# Tuning a nanobody against an Acinetobacter OmpA family protein

The starting design is a nanobody that lays aromatic side chains across a helix and neighbouring strands of its target, an OmpA family protein from Acinetobacter.

Target: MEKLSVQGHSDNIGSEEFNHQLSEQRAQSVANIALKHGFSKDNIQAIGYGSSKPIKSNDTEEGRSENRRVSIIIVP

Starting nanobody: QVQLQESGGGLVQPGGSLRLSCAASGSSISSAFVGWYRQAPGKQREPVAISFTPGITRYAEPVKGRFTISRDNAQNKVYLQMNSLKPEDTAVYYCWLFDYNTLEESWGQGTQVTVSS

Predicted structure:
């Protein structure tokens, strides 16, 4: 059974606590869509990382926009 | 603004095949759940095939083994190959996209599939 890890990320605007909560809520929103469309609850998890894993600079709006993302990882 | 445009519908005899195509713009399908829904007259819109990732799909039970969803990331298109069509497959087929970065859900305008002898 494939398992999905839905990983939420934010930019660095706001507190770390706010961004962790926001990123987890984003991941949960994505996971809920998968559940609605038949994905098993036992095979999906949502995790928020806040701003701890940027992929672009947070110094520009372009970079911040790219950091506001969800990543989906297939876990065997 | 995400836009989805379906094509490939039409009239076909039972046992025939059709391939539906959905061209997406304004969002990358590589960062999205994509799928096909259908709505027959007098019925609720129902899922047909959903691709959560290129390797993970779900099919409605009536279409398993007959329909195949696929992606072309380079052209940003989603396909539905429909084989062994039955009159019960008659419906408007809608492309669906959920961009999981923006959390936005988008629908196409639909393409009619009619299976009739």
């Amino acid at each position: 059974m494939e398992k999905l890890s839905v990983q939420g990320h934010s930019d660095n605007i706001g507190s770390e606590e706010f961004n962790h909560q926001l990123s987890e809520q984003r991941a949960q929103s994505v996971a809920n869509i998968a559940l609605k469309h038949g994905f098993s609850k036992d095979n999906i998890q949502a995790i928020g990382y806040g701003s701890s894993k940027p992929i672009k600079s947070n110094d520009t709006e372009e970079g911040r926009s790219e950091n506001r993302r969800v990543s989906i990882i297939i876990v065997p | 603004q995400v836009q989805l445009q379906e094509s490939g519908g039409g009239l076909v005899q039972p046992g025939g095949s059709l391939r539906l195509s959905c061209a997406a713009s304004g969002s990358s399908i590589s960062s999205a759940f994509v799928g096909w829904y259908r709505q027959a007259p007098g019925k609720q819109r129902e899922p047909v095939a959903i691709s959560f990732t290129p390797g993970i799909t779900r099919y409605a039970e009536p279409v398993k083994g007959r329909f195949t969803i696929s992606r072309d990331n380079a052209q940003n298109k989603v396909y539905l190959q429909m084989n062994s069509l039955k009159p019960e497959d008659t419906a408007v087929y809608y492309c669906w996209l959920f961009d999981y970065n923006t959390l936005e859900e988008s629908w196409g305008q639909g393409t009619q599939v009619t299976v009739s002898s």

All structures and outcomes here are computed predictions, with no binding measured. Numbering is sequential along each chain, not by an antibody scheme.

In CDR1, the binder's Phe33 rests on target Val30, Ile33, Ala34 and Ile72. CDR2 gathers around target Phe39, while CDR3 reaches from the helix to target Arg69, Val70 and Ile72. Each round alters the working design, the best so far.

## Round 1

With p.Phe98Leu/p.Tyr100Arg, is predicted binding tightened or loosened?

Prediction: Greatly loosened, by the look of it, so both changes are dropped. Leu98 keeps target Ile33 but loses Val30. Arg100 hydrogen-bonds to the target's Val70 backbone, giving up tyrosine's packing on Val30, Val70 and Ile72. Reduced nonpolar coverage is a plausible cause, though neither change is isolated.

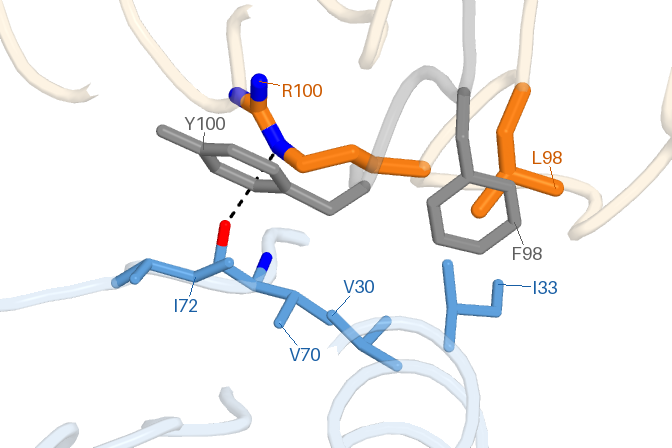
The p.Phe98Leu/p.Tyr100Arg changes, old side chains gray and new orange, with target Val30, Ile33, Val70 and Ile72 in blue. Here and below, any dashes link polar atoms that lie close in one sampled model; the description keeps to bonds found in a majority of the models.

## Round 2

Which better describes p.Phe33Leu/p.Phe98Leu: a stronger predicted binder than the working design, or a weaker one?

Prediction: A much weaker one, and it is set aside. Leu33 only grazes target Ile72, where phenylalanine covers a whole hydrophobic patch, and Leu98 again holds only target Ile33. The smaller side chains probably leave this surface underfilled.

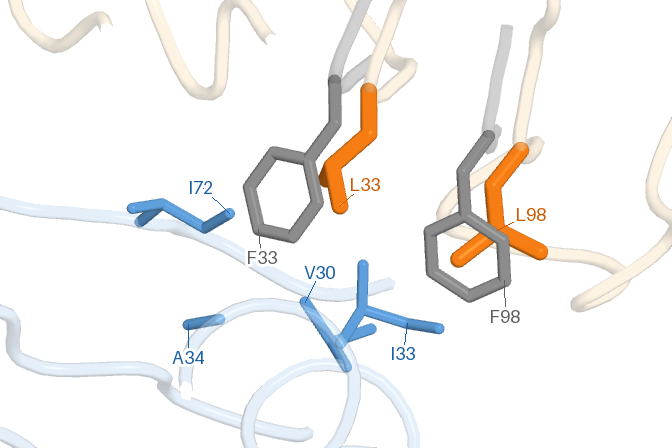
The p.Phe33Leu/p.Phe98Leu changes with target Val30, Ile33, Ala34 and Ile72.

## Round 3

Could p.Phe52Arg weaken the modelled interaction?

Prediction: Yes, it likely weakens it sharply, so Phe52 stays. In CDR2, arginine forms a salt bridge with target Glu2 and still meets Phe39, but leaves Ala34 and His37. Binder Ile56 also loses target Leu4. The charge pair apparently cannot repay removing a ring from this largely nonpolar site.

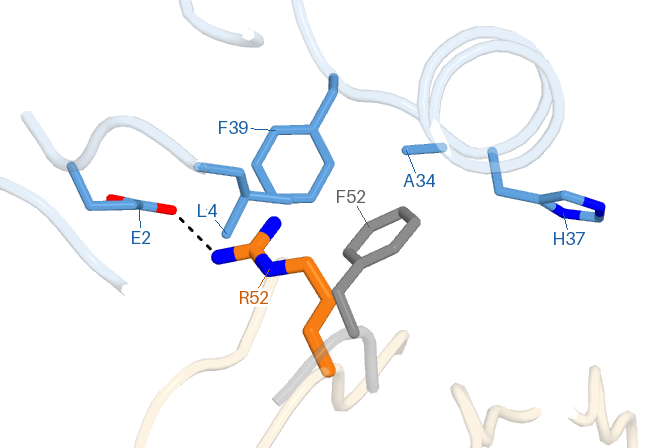
The p.Phe52Arg change with target Glu2, Ala34, His37 and Phe39.

## Round 4

With p.Phe33Asn/p.Leu103Ile, is predicted binding tightened or loosened?

Prediction: Greatly loosened, it seems, and neither change is kept. The nanobody cannot be placed reliably, so there are no new contacts to interpret. Binder Leu103 only skims the target helix to begin with, making the small, polar Asn33 the likelier but unproven cause.

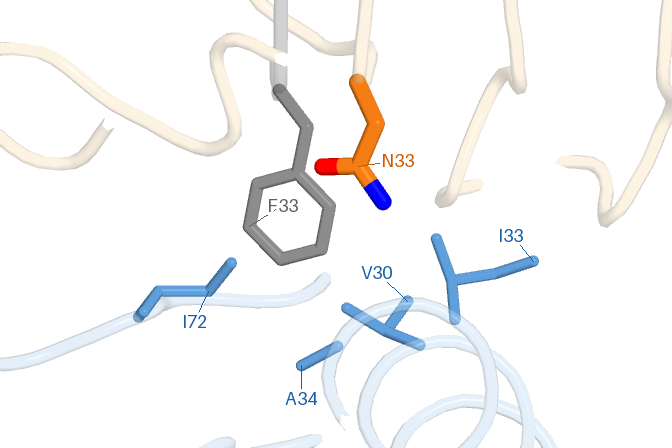
The p.Phe33Asn change with target Val30, Ile33, Ala34 and Ile72.

## Round 5

Is the p.Thr53Val variant a stronger predicted binder than the working design, or a weaker one?

Prediction: A stronger binder, and it becomes the working design. In CDR2, Thr53 merely brushes the target's strands, whereas valine settles against their Ile72 and Ile74. Replacing a hydroxyl with a methyl probably suits these hydrophobic neighbours, even though binder Ile56 loses target Leu4.

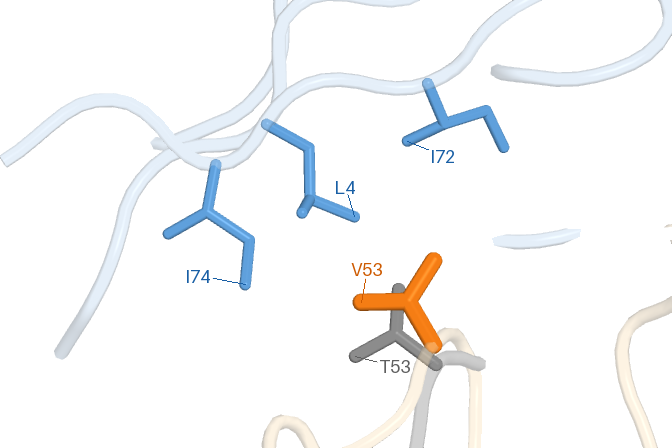
The p.Thr53Val change with target Leu4, Ile72 and Ile74.

## Round 6

Could p.Ile56Val/p.Arg58Asn weaken the modelled interaction?

Prediction: Unlikely; it should strengthen it, and both changes carry forward. The smaller Val56 retains target Glu2, Phe39 and Ile74. Asn58 trades arginine's contact with target Phe39 for a hydrogen bond to the Gly38 backbone. A short amide may suit this target loop, but the credit cannot be divided.

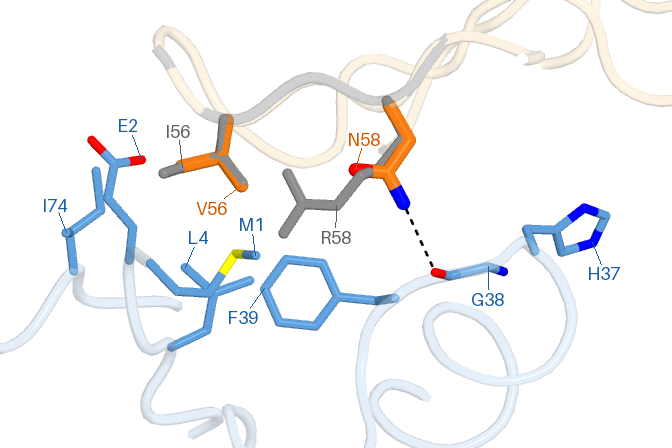
The p.Ile56Val/p.Arg58Asn changes with target Glu2, Gly38, Phe39 and Ile74.

## Round 7

With p.Asp99Asn, is predicted binding tightened or loosened?

Prediction: Seemingly neither, so the working design stands. Neither side chain at this CDR3 position makes lasting contact with the target, which may be why removing the charge matters little.

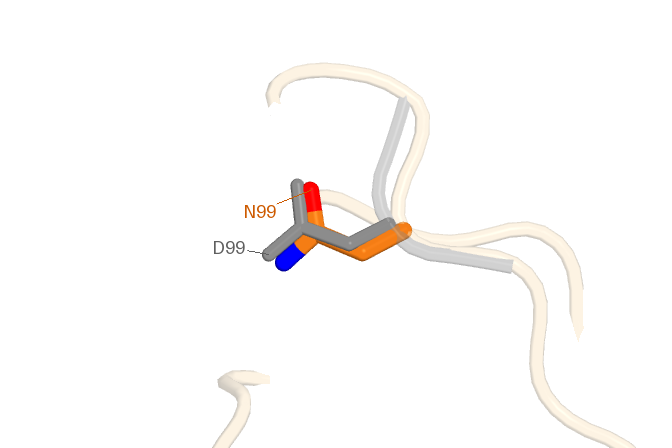
The p.Asp99Asn change, with no target residue near enough to draw.

## Round 8

Which better describes p.Gly55Arg: a stronger predicted binder than the working design, or a weaker one?

Prediction: Neither; it should bind about equally, and Gly55 stays. Glycine hardly reaches target Glu2, while arginine leans on target Ile74. That added CDR2 contact brings no evident benefit.

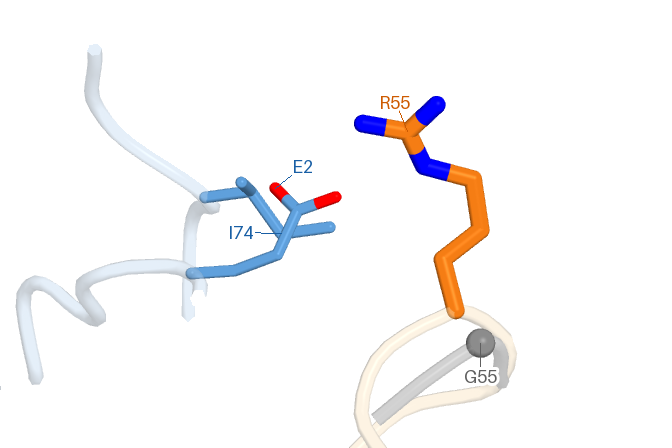
The p.Gly55Arg change with target Glu2 and Ile74.

## Round 9

Could p.Phe33Val/p.Phe52Ile weaken the modelled interaction?

Prediction: Yes, probably severely, and the pair is discarded. Binder Val33 reaches only target Ile33, losing Val30, Ala34 and Ile72. Ile52 keeps target Ala34 and Phe39 and adds Ile72. Contacts shift elsewhere too, with binder Val53 leaving target Ile74. Branched side chains seem unable to replace both rings.

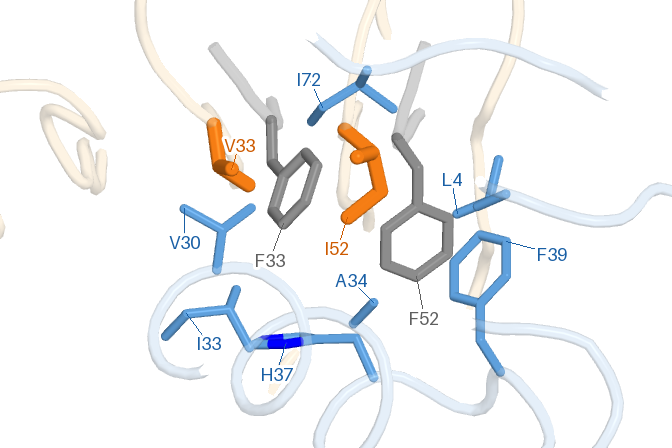
The p.Phe33Val/p.Phe52Ile changes with target Val30, Ile33, Ala34, Phe39 and Ile72.

## Round 10

With p.Phe33Trp/p.Phe52Tyr, is predicted binding tightened or loosened?

Prediction: Loosened, by the look of it, so the working design stands. Trp33 keeps phenylalanine's partners, and Tyr52 adds target Leu4. Binder Glu105 gains a salt bridge to target Lys36, but binder Asn58 loses its bond to target Gly38. Extra bulk may shift how the nanobody sits.

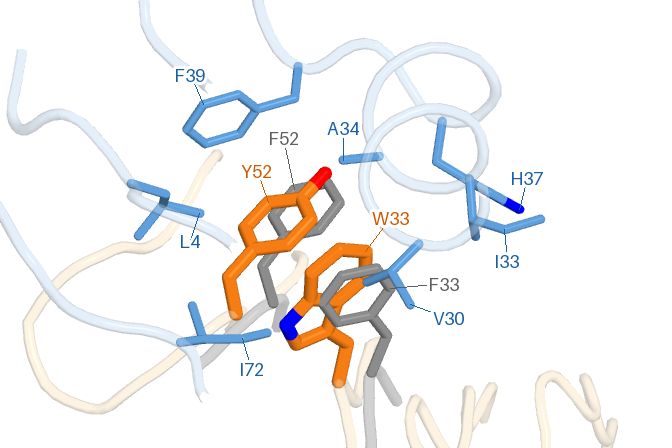
The p.Phe33Trp/p.Phe52Tyr changes with target Leu4, Val30, Ile33, Ala34, Phe39 and Ile72.

## Round 11

Is the p.Phe52Tyr/p.Asp99Asn variant a stronger predicted binder than the working design, or a weaker one?

Prediction: A stronger binder, and both changes are adopted. Tyr52 still rests on target Ala34 and Phe39 and now hydrogen-bonds to the backbone of His37 and Phe39. Asn99 has no steady contact and is neutral alone in round 7, so tyrosine probably supplies the gain. That also points to Trp33 as the liability in round 10, where these bonds are absent.

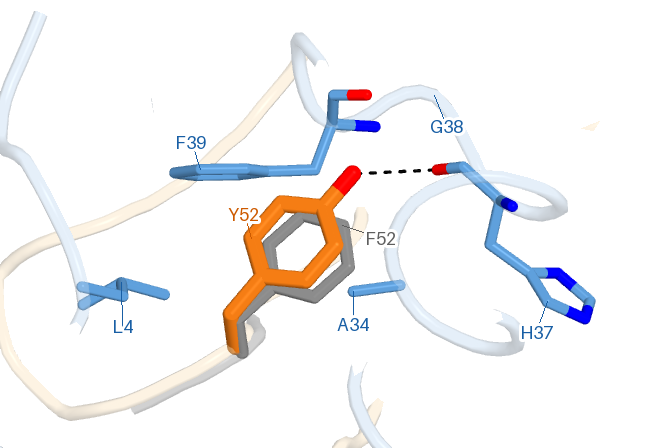
The p.Phe52Tyr change with target Ala34, His37 and Phe39.

## Round 12

Could p.Tyr52Gly/p.Asn101Gln weaken the modelled interaction?

Prediction: Yes, it likely weakens it greatly, and neither change survives. Gly52 forfeits the ring and its hydrogen bonds, scarcely reaching target Phe39. In CDR3, Gln101 still bonds to the target's Val70 backbone but loses the Arg26 hydrogen bond and Arg69 contact. Either set of losses could contribute.

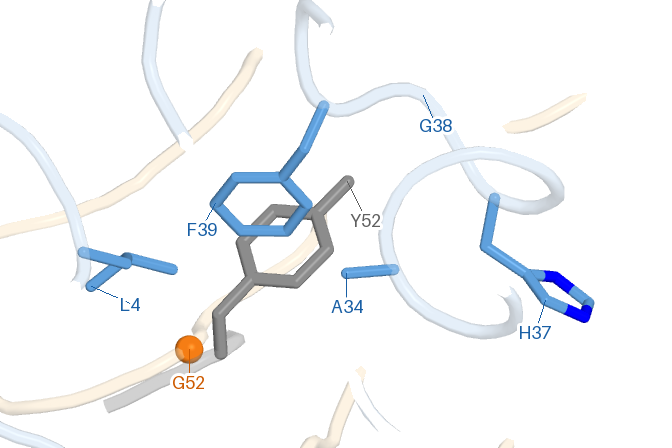
The p.Tyr52Gly change with target Ala34, His37 and Phe39.

## Round 13

With p.Tyr52Lys/p.Phe98Gln, is predicted binding tightened or loosened?

Prediction: Much loosened, apparently, so both are dropped. Lys52 lies along target Ala34, His37 and Phe39, keeping the backbone bond to His37 but not Phe39. Gln98 meets only target Ile33, which binder Trp96 now loses. Flexible polar chains probably cover this surface less well than rings.

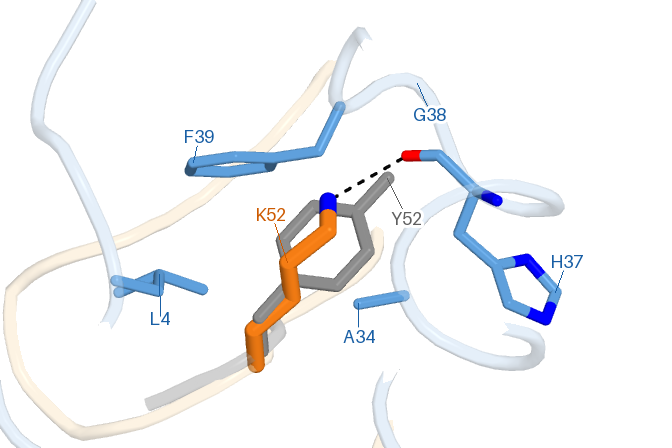
The p.Tyr52Lys change with target Ala34, His37 and Phe39.

## Round 14

Which better describes p.Val53Ile: a stronger predicted binder than the working design, or a weaker one?

Prediction: Neither; binding should be comparable, and Val53 stays. Isoleucine keeps target Ile72 and Ile74 and extends to Leu4. Valine may already provide most of the useful hydrophobic contact.

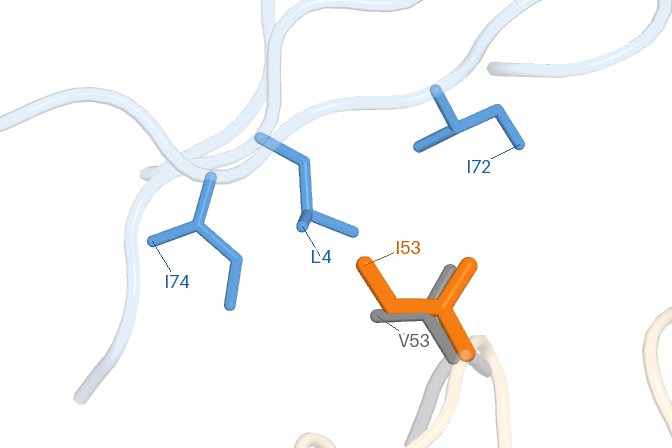
The p.Val53Ile change with target Leu4, Ile72 and Ile74.

## Round 15

Could p.Phe98Tyr weaken the modelled interaction?

Prediction: Unlikely; it should stay similar, and Phe98 is retained. Tyrosine holds target Ile33 but loses Val30, just as leucine and glutamine do. Losing that contact is therefore unlikely by itself to explain the earlier setbacks.

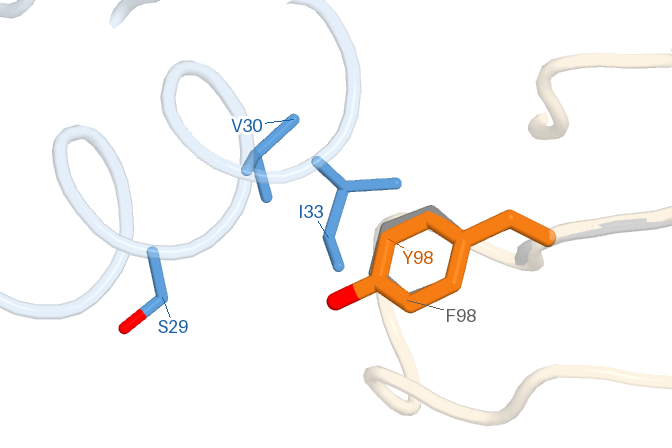
The p.Phe98Tyr change with target Ser29, Val30 and Ile33.

## Round 16

With p.Phe98Ile/p.Leu103Tyr, is predicted binding tightened or loosened?

Prediction: Loosened, it appears, and the pair is not kept. Ile98 touches only target Ile33. Tyr103 gains target Ser29 and Ile33, while binder Trp96 loses its hold on the latter. The missing ring at 98 or crowding by Tyr103 could be responsible.

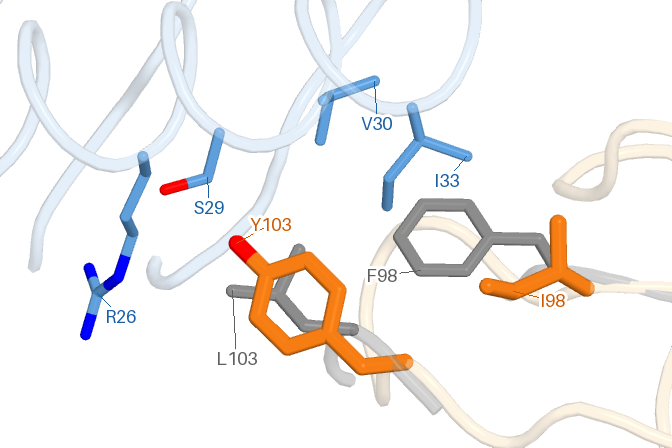
The p.Phe98Ile/p.Leu103Tyr changes with target Ser29, Val30 and Ile33.

## The resulting design

The best design comes from round 11 and carries p.Phe52Tyr/p.Thr53Val/p.Ile56Val/p.Arg58Asn/p.Asp99Asn. It is predicted to bind far better than the start, with a confidently modelled interface.

Final nanobody: QVQLQESGGGLVQPGGSLRLSCAASGSSISSAFVGWYRQAPGKQREPVAISYVPGVTNYAEPVKGRFTISRDNAQNKVYLQMNSLKPEDTAVYYCWLFNYNTLEESWGQGTQVTVSS

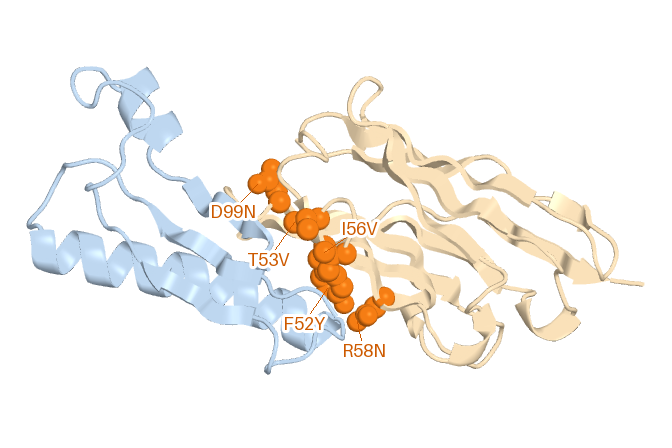
The final complex, target pale blue and binder pale orange, with side chains that differ from the start as orange spheres.

## What this target wants from a binder

The predictions favor an aromatic core edged by hydrogen bonds to the target's backbone. Binder Phe33 and Tyr100 span target Val30 and Ile72, while Phe or Tyr at binder position 98 covers target Ile33. Binder Trp96 and framework Tyr37 meet target His37, though neither is varied.

In CDR2, the predictions favor Tyr52, which combines ring packing with backbone bonds around target Phe39, and hydrophobic Val or Ile at 53, facing target Ile72 and Ile74. Compact Val56 and hydrogen-bonding Asn58 are favored as a pair. In CDR3, Asn101 supplies another backbone bond, to target Val70.

The predictions argue against arginine at binder position 52, despite its salt bridge. Every variant that replaces Phe33 or removes a ring at 52, 98 or 100 also fares worse, although most of that evidence comes from paired changes. Extra contacts at the rim do not appear to make up for a disturbed core.